User: The target is a Lactococcus helix-turn-helix transcriptional regulator.

Target sequence: MHKNRLKEIRLEKGLTQKQLAQSLEVSPQMVLSWEKGLRNPKESTLEKIANALDVPVDYLTGKIYQIDLTVYEPSEDDIRAVKELIDNYFKKRKK

Starting antibody Fv, numbered sequentially along each chain: VH: QVQLVQSGAEVKKPGESVKVSCKASGYGVTTRQMHWVRQAPGQGLEWMGWIIINGGFPQYNEKFKGRVTITADKSTSTAYMELSSLRSEDTAVYYCARSEVGLAYWGQGTTVTVSS VL: DIQMTQSPSSLSASVGDRVTITCKASQNVGIYLAWYQQKPGKAPKLLISSIIRFQSGVPSRFSGSGSGTDFTLTISSLQPEDFATYFCQQSFGNTYTFGQGTKVEIK

The predicted pose of the binder on its target:
């Protein structure tokens, strides 16, 4: 997780470390250690953090993956359709 | 599948309280935000608050703070919203909704009618 | 409190029309903006979250745009099933606020 990313998002959502910790059933010290980068939550824990904050996991982690579509000369509608296919694939994978 | 099933319709008198339940089933239901949203007849949506069932810590709309209590029972995956000191303007459909980056899953709604 | 103001409050349109609904926040809400569709007698349905993220099963004719305080929902070619009320919603901070709604009616 990117340095200070969790802290930024927690503050944007108006939660204290204690409130977030309570929602996740962890100690406030654990939340502090994540925010400072002293401990790195595993993927399943990152999902729980993102769920508690109601943000996309990729927004929380700051990971960006890009697919270059320019060779296909896509229309605006084509881009939207491809994005829907991508979203559906990952929703099915999580279910 | 995620499903949210709410308790049945209620008819109340002014000054009474109502407690609406929302039983959640499916993956991840106890670790995501469960929201309460109401809609008076012919009106828009009004956010009331949220809770995470496992965490038990609610957040409230200040408009309702003092009259609304949001709780959860983690053993039954059920959230509750209790509204006290009811008034006629509290007549509305009350929804629970579970977040998944936005309020993606909604209960069927519970009609609460407050009349003399 | 963050106020969410939608424009217009209602509109009449024909099948095939391009429809644009705007939502203005009283302060910057970052990416924390969602759009909902509601048909009479039904619970709201989430269309778009985080300004642009489509929900599964939402037709490609719906698109979201905007940033900060000014946001737009566009229906590129209105279909008969799109006659409904649309709400924006912010989720910045520890409170959530809906816009007042925009009713889209058949002309």
């Amino acid at each position: 997780m990117h340095k200070n990313r969790l802290k930024e998002i927690r503050l944007e959502k108006g939660l204290t470390q204690k409130q977030l910790a309570q929602s996740l059933e962890v100690s406030p010290q654990m939340v502090l250690s994540w925010e400072k980068g002293l401990r790195n939550p595993k993927e399943s824990t990152l999902e729980k953090i993102a769920n508690a904050l109601d943000v996309p996991v990729d927004y929380l982690t700051g990971k960006i993956y890009q697919i270059d579509l320019t060779v296909y000369e896509p229309s605006e509608d084509d881009i939207r359709a491809v994005k829907e296919l991508i979203d559906n694939y990952f929703k099915k994978r999580k279910k | 599948q995620v499903q949210l099933v709410q308790s049945g319709a209620e008819v109340k008198k002014p000054g009474e309280s109502v407690k609406v339940s929302c039983k959640a089933s499916g993956y991840g239901v106890t670790t995501r935000q469960m929201h309460w949203v109401r809609q008076a007849p012919g009106q828009g949506l009004e956010w009331m608050g949220w809770i995470i069932i496992n965490g038990g810590f609610p957040q409230y709309n200040e408009k309702f703070k003092g009259r609304v209590t949001i709780t959860a029972d983690k053993s039954t995956s059920t959230a509750y919203m209790e509204l006290s000191s009811l008034r006629s303007e509290d007549t509305a459909v009350y929804y629970c909704a579970r977040s998944e980056v936005g309020l993606a899953y909604w209960g069927q709604g519970t009609t609460v009618t407050v009349s003399s | 409190d963050i106020q969410m103001t939608q424009s217009p409050s209602s509109l009449s349109a024909s099948v095939g029309d391009r429809v644009t609904i705007t939502c203005k926040a009283s302060q910057n809400v970052g990416i924390y903006l969602a759009w909902y569709q509601q048909k009479p007698g039904k619970a709201p349905k989430l269309l778009i979250s985080s300004i642009i993220r489509f929900q599964s099963g939402v037709p490609s004719r719906f698109s979201g745009s905007g940033s900060g305080t000014d946001f737009t929902l566009t229906i590129s070619s209105l279909q008969p099933e799109d006659f409904a009320t649309y709400f924006c919603q912010q989720s910045f901070g520890n409170t959530y606020t809906f816009g007042q709604g925009t009713k889209v009616e058949i002309k």

Expert: The structures and binding effects discussed here are model predictions, not experimental findings.

User: VH Arg32 hydrogen-bonds to target Asn51, and VH Phe57 rests against target Gln19. Does VH Arg32His with VH Phe57Leu improve affinity?

Expert: Yes, predicted affinity improves, and this becomes the template for further substitutions. VH His32 keeps the bond, and VH Leu57 reaches target Gln19 and Gln22, though VH Ser99 loses its bond to target Asp54. Leucine may fit that helix better, but neither substitution is tested alone.

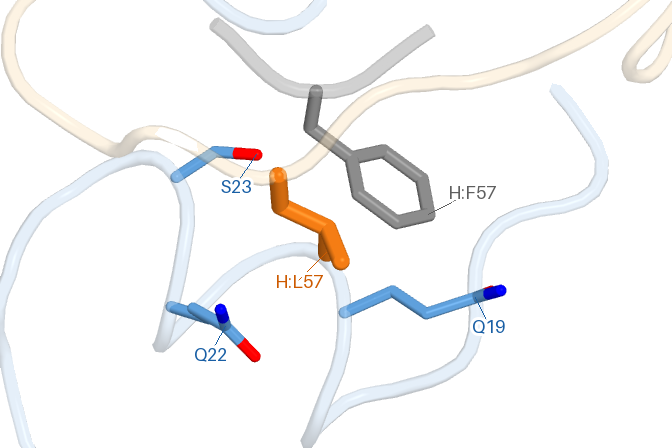
VH Phe57Leu, with the old side chain gray, the new one orange, and target Gln19, Gln22 and Ser23 blue. Dashes in these pictures mark polar contacts in a single prediction; a bond that most other predictions lack is treated as absent in the text.

User: VL Ile31 lies against target Tyr59. Is VL Ile31Leu a downgrade from the template?

Expert: No, it is predicted to be a lateral move, so the template stays. Leucine meets the same ring, suggesting either aliphatic shape serves, although some polar contacts disappear elsewhere.

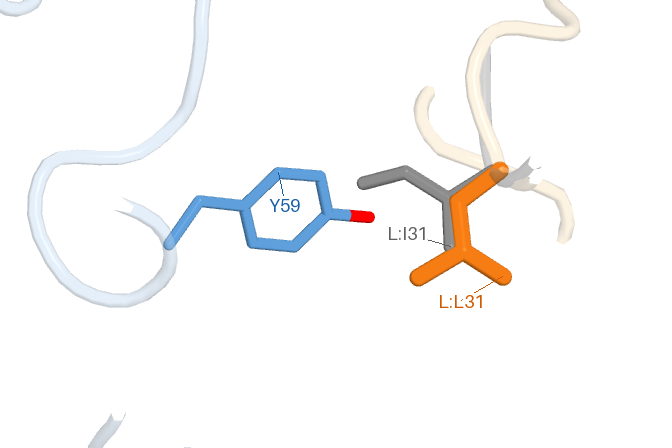
VL Ile31Leu beside target Tyr59.

User: VL Ile52 grazes target Lys83, and the VL Ser91 backbone bonds to target Lys13. Is VL Ile52Thr with VL Ser91Lys likely to gain or lose affinity?

Expert: Likely neither; predicted affinity holds, and the template is unchanged. VL Thr52 skims target Pro56, while VL Lys91 keeps the backbone bond, which presumably needs no particular side chain.

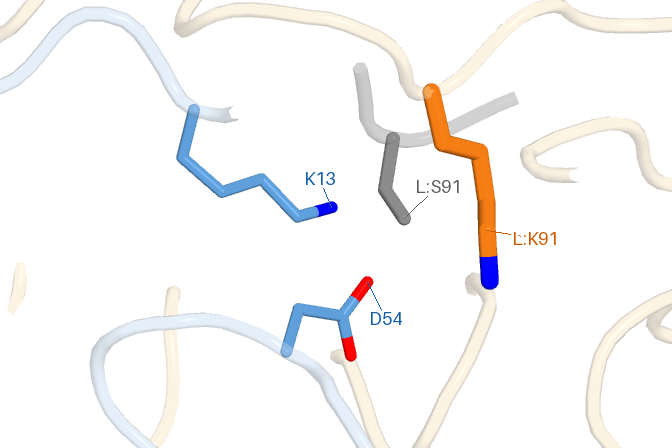
VL Ser91Lys with target Lys13 and Asp54.

User: VL Tyr32 hydrogen-bonds to target Glu12 and also contacts Lys13 and Val55, while VL Phe92 leans on that same glutamate. Give me a call on VL Tyr32Val with VL Phe92Trp: keep, cut or indifferent?

Expert: Cut; predicted binding worsens greatly. VL Trp92 still meets target Glu12, but VL Val32 has no lasting contact. The pose shifts, and VL Gly93 and VL Arg53 lose contacts too. Valine is probably too short to replace tyrosine, though the bulkier tryptophan may share the blame.

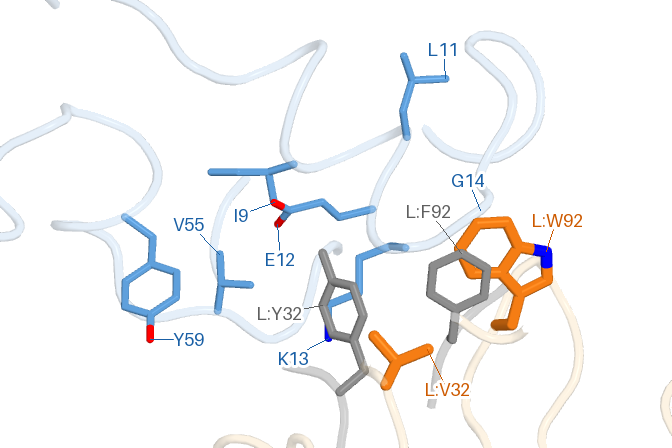
VL Tyr32Val and VL Phe92Trp with target residues including Glu12, Lys13, Val55 and Tyr59.

User: VH Gly55 lightly brushes target Gln22, Ser23 and Glu25, and VL Ile31 contacts target Tyr59. Should VH Gly55Val with VL Ile31Tyr bind worse than the template?

Expert: Yes, far worse in the prediction, so both are dropped. VH Val55 presses against target Gln22 and Ser23, and VL Tyr31 stays on target Tyr59. These contacts don't explain the loss; the VH loop may need glycine's backbone freedom, but the substitutions cannot be separated.

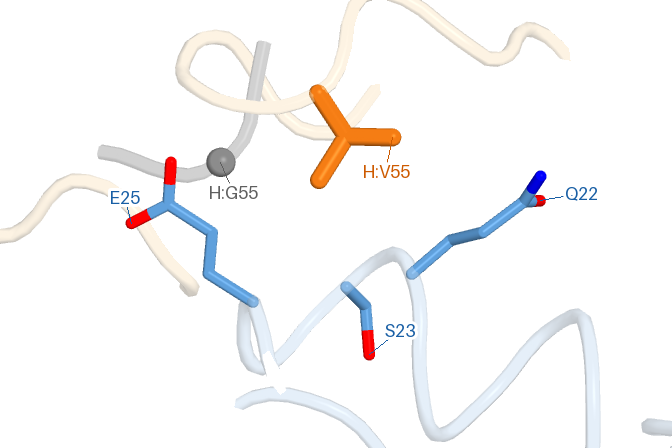
VH Gly55Val with target Gln22, Ser23 and Glu25.

User: VH Thr31 grazes target Asn51 and Ala52, and VL Tyr96 hydrogen-bonds to target Lys13. What happens to binding with VH Thr31Val and VL Tyr96Lys?

Expert: It is expected to stay put, and neither is kept. VH Val31 settles against target Lys48 and Ala52, while VL Lys96 loses the bond. VH Ser99 and VL Ser91 gain hydrogen bonds and VL Arg53 loses a salt bridge, so the effects may cancel.

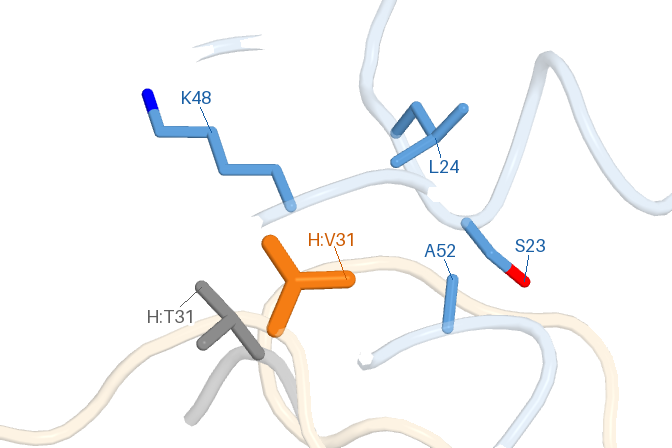
VH Thr31Val among target Ser23, Leu24, Lys48 and Ala52.

User: VH Gln33 hydrogen-bonds to the backbone of target Ala52. Can you tell me whether VH Gln33Glu improves affinity?

Expert: No, predicted affinity drops sharply, and the template stands. The variant cannot be placed reliably on the target, so its contacts are unknown. Glutamate cannot donate a hydrogen bond to a backbone carbonyl as glutamine can, and nearby target Asp54 may repel it.

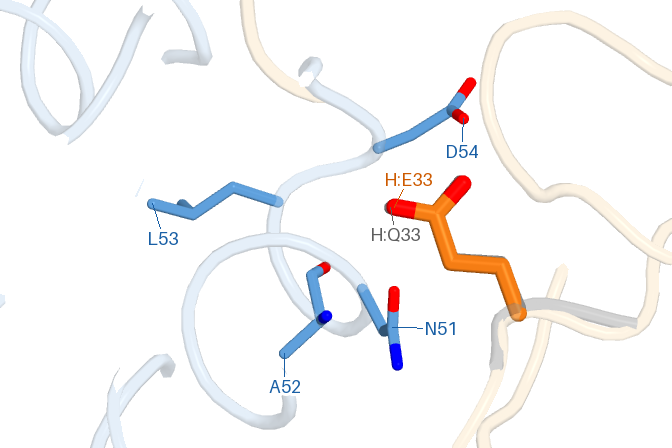
VH Gln33Glu overlaid on the template's pose, with target Asn51, Ala52, Leu53 and Asp54.

User: VL Arg53 touches target Pro56 and forms a salt bridge with target Asp58. Should VL Arg53Asp be considered a downgrade?

Expert: No, it is a predicted upgrade and becomes the template. VL Asp53 makes no persistent contact, but VL Ile51 now meets target Pro56, and VH Thr31 and VH Ser99 bond to target Asn51 and Asp54 respectively. VL Tyr32 loses target Val55, and VL Tyr96 its bond to target Lys13. Removing the long arginine may let the interface settle better overall.

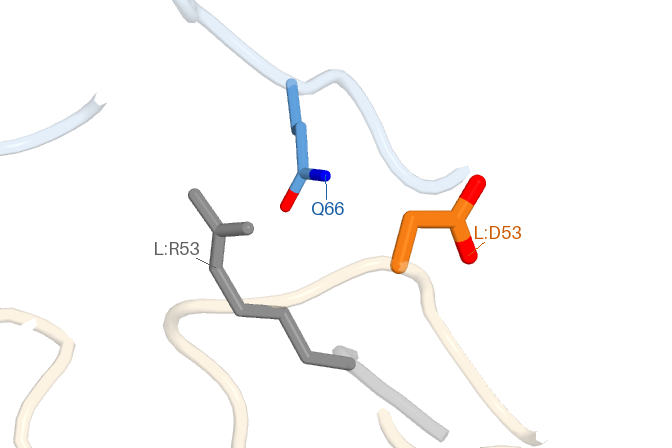
VL Arg53Asp with target Gln66.

User: VH Asn54 only skims target Gln22, Ser23 and Glu25, and VH Pro58 has no regular target partner. Assess whether VH Asn54Leu with VH Pro58Thr gains or loses affinity.

Expert: It is predicted to gain, and both enter the template. VH Leu54 lies against target Leu24 and Glu25, VH Leu57 adds target Ser23, and VH Thr58 remains unengaged. Added nonpolar contact is a plausible cause, though replacing proline could also relax the loop.

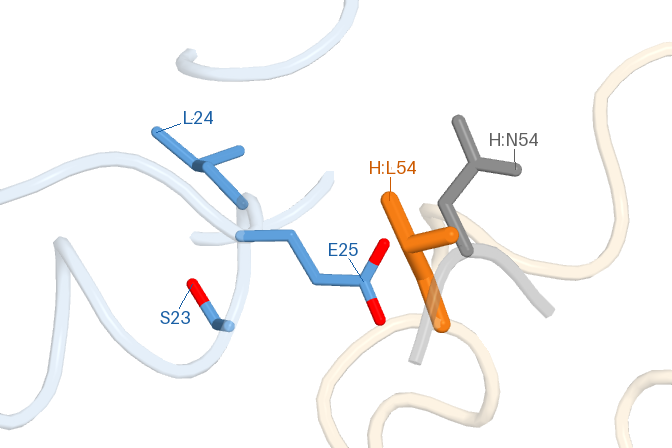
VH Asn54Leu with target Ser23, Leu24 and Glu25.

User: VH His32 bonds to target Asn51, and VL Ile31 rests on target Tyr59. Keep, cut or indifferent on VH His32Arg with VL Ile31Leu?

Expert: Indifferent; modelled binding is flat, so the template stays. Arginine makes the same bond, and leucine only brushes the tyrosine. VH position 32 seems to accept either residue, hinting that VH Leu57 matters more in the first step.

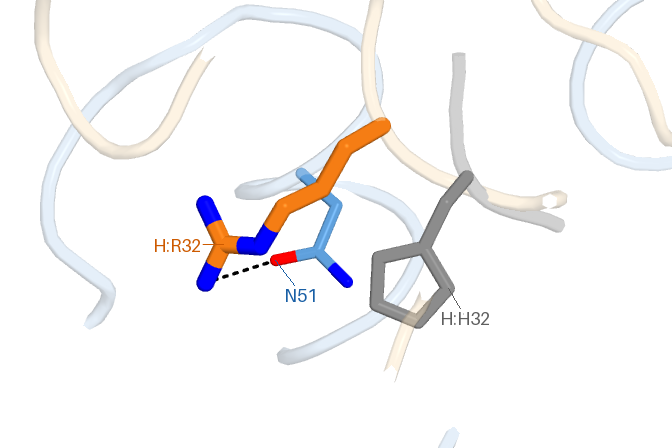
VH His32Arg beside target Asn51.

User: VL Tyr32 bonds to target Glu12 and now also contacts target Lys13 and Tyr59. Should VL Tyr32Phe bind worse than the template?

Expert: Yes, it is predicted to bind worse and is discarded. The pose shifts, the ring lies against target Val55 and Tyr59, and VH Thr31 and VH Gly102 lose hydrogen bonds. Only a hydroxyl is removed, so its bond to target Glu12 probably helps position the whole antibody.

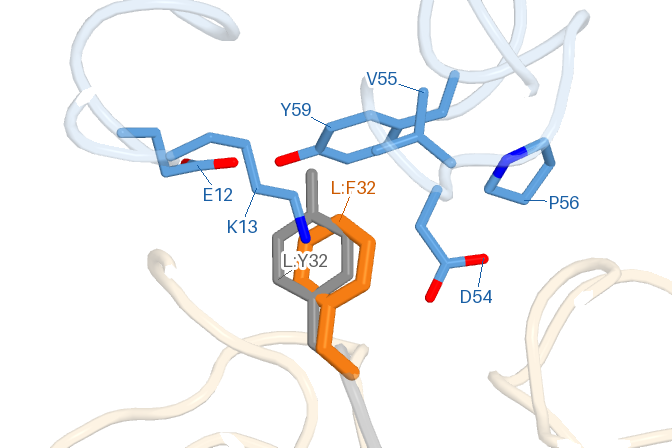
VL Tyr32Phe with target residues including Glu12, Lys13, Val55 and Tyr59.

User: VL Gly30 has no stable target contact, and VL Ser91 bonds through its backbone to target Lys13. What happens with VL Gly30Met and VL Ser91Arg?

Expert: Computed binding stays put, as does the template. VL Met30 reaches target Glu12. VL Arg91 keeps the backbone bond and adds a salt bridge and hydrogen bond to target Asp54, but sits near the positive target Lys13, which may offset the benefit.

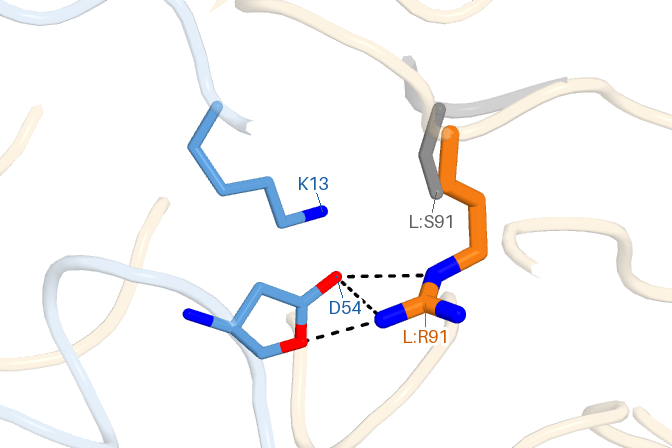
VL Ser91Arg with target Lys13 and Asp54.

User: VL Ile52 grazes target Pro56. Does VL Ile52Val improve affinity?

Expert: No, predicted affinity is steady, and the template keeps isoleucine. Valine makes the same glancing contact, so this position probably contributes little.

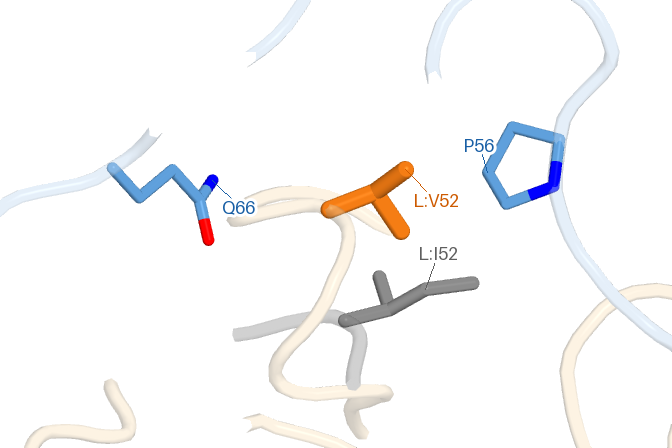
VL Ile52Val with target Pro56 and Gln66.

User: VH Val101 contacts target Val55 and Pro56, and its backbone bonds to target Asp54. Is VH Val101Asn a downgrade?

Expert: No, it is essentially a lateral move in the model, and is not adopted. Asparagine loses target Val55 but retains the proline contact and the backbone bond, which may be what matters here.

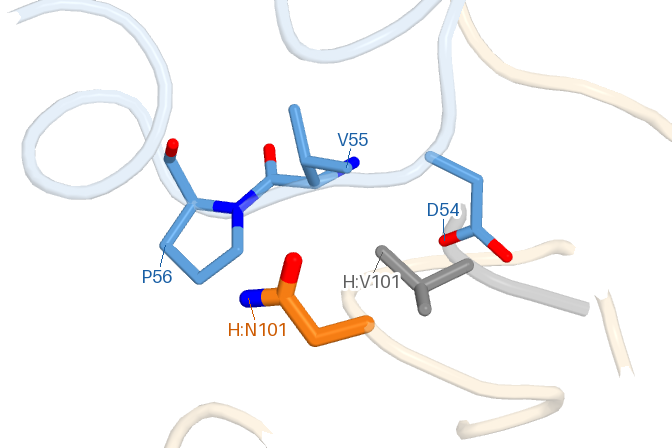
VH Val101Asn with target Asp54, Val55 and Pro56.

User: The VH Gly55 backbone bonds to target Gln22, and VH Leu57 nestles among target Leu15, Gln19, Gln22 and Ser23. Is VH Gly55Arg with VH Leu57Phe likely to gain or lose affinity?

Expert: It is predicted to lose a great deal, so neither is kept. VH Arg55 trades the backbone bond for a salt bridge with target Glu25, VH Phe57 keeps leucine's partners, and VH Thr31 and VH Ile52 lose contacts. Both steps replacing this glycine fare badly, suggesting the loop needs it, though neither isolates it.

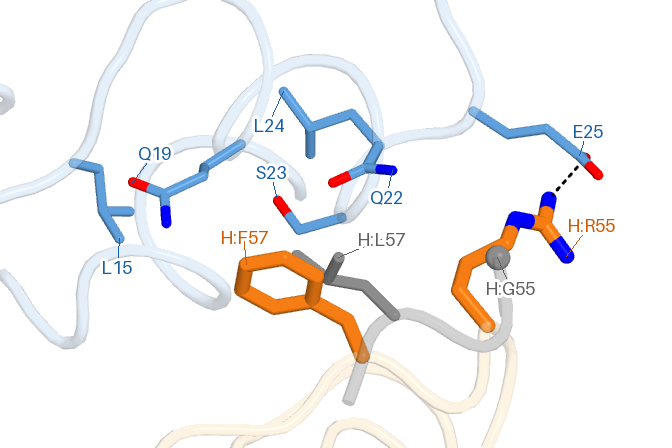
VH Gly55Arg and VH Leu57Phe with target Leu15, Gln19, Gln22, Ser23, Leu24 and Glu25.

User: Which design is best overall, and what does this target want from a binder?

Expert: The best carries VH Arg32His, Asn54Leu, Phe57Leu and Pro58Thr, plus VL Arg53Asp. It is predicted to bind far better than the start, with a confidently modelled interface.

Final design: VH: QVQLVQSGAEVKKPGESVKVSCKASGYGVTTHQMHWVRQAPGQGLEWMGWIIILGGLTQYNEKFKGRVTITADKSTSTAYMELSSLRSEDTAVYYCARSEVGLAYWGQGTTVTVSS VL: DIQMTQSPSSLSASVGDRVTITCKASQNVGIYLAWYQQKPGKAPKLLISSIIDFQSGVPSRFSGSGSGTDFTLTISSLQPEDFATYFCQQSFGNTYTFGQGTKVEIK

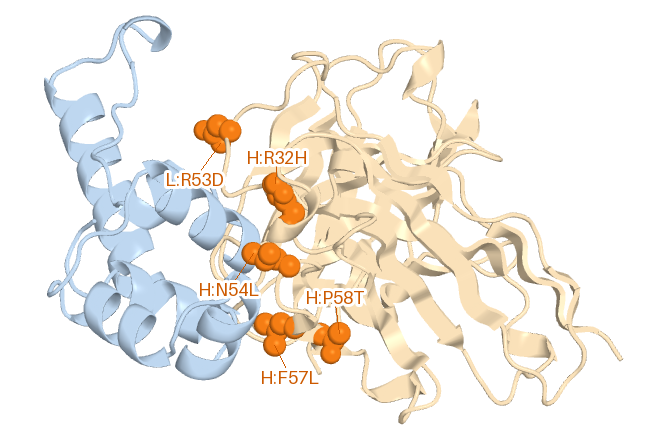
The final complex, with the target pale blue, the binder pale orange and side chains that differ from the start as orange spheres.

The predictions favor hydrogen-bond donors at the apparent anchors: VL Tyr32 for target Glu12, and VH Gln33 for the target Ala52 backbone. Around them, the backbones of VH Val101 and Gly102 hold target Asp54, and those of VL Ser91, Gly93 and Asn94 hold target Glu12 and Lys13. Histidine or arginine at VH position 32 serves target Asn51.

The favored designs place leucines at VH positions 54 and 57 against the target surface running from Leu15 to Glu25, keep VH Gly55, and have aspartate instead of arginine at VL position 53. The predictions argue against removing the VL Tyr32 hydroxyl, making VH Gln33 acidic and, less certainly, adding a side chain at VH Gly55. An extra salt bridge alone is no reason to expect tighter binding.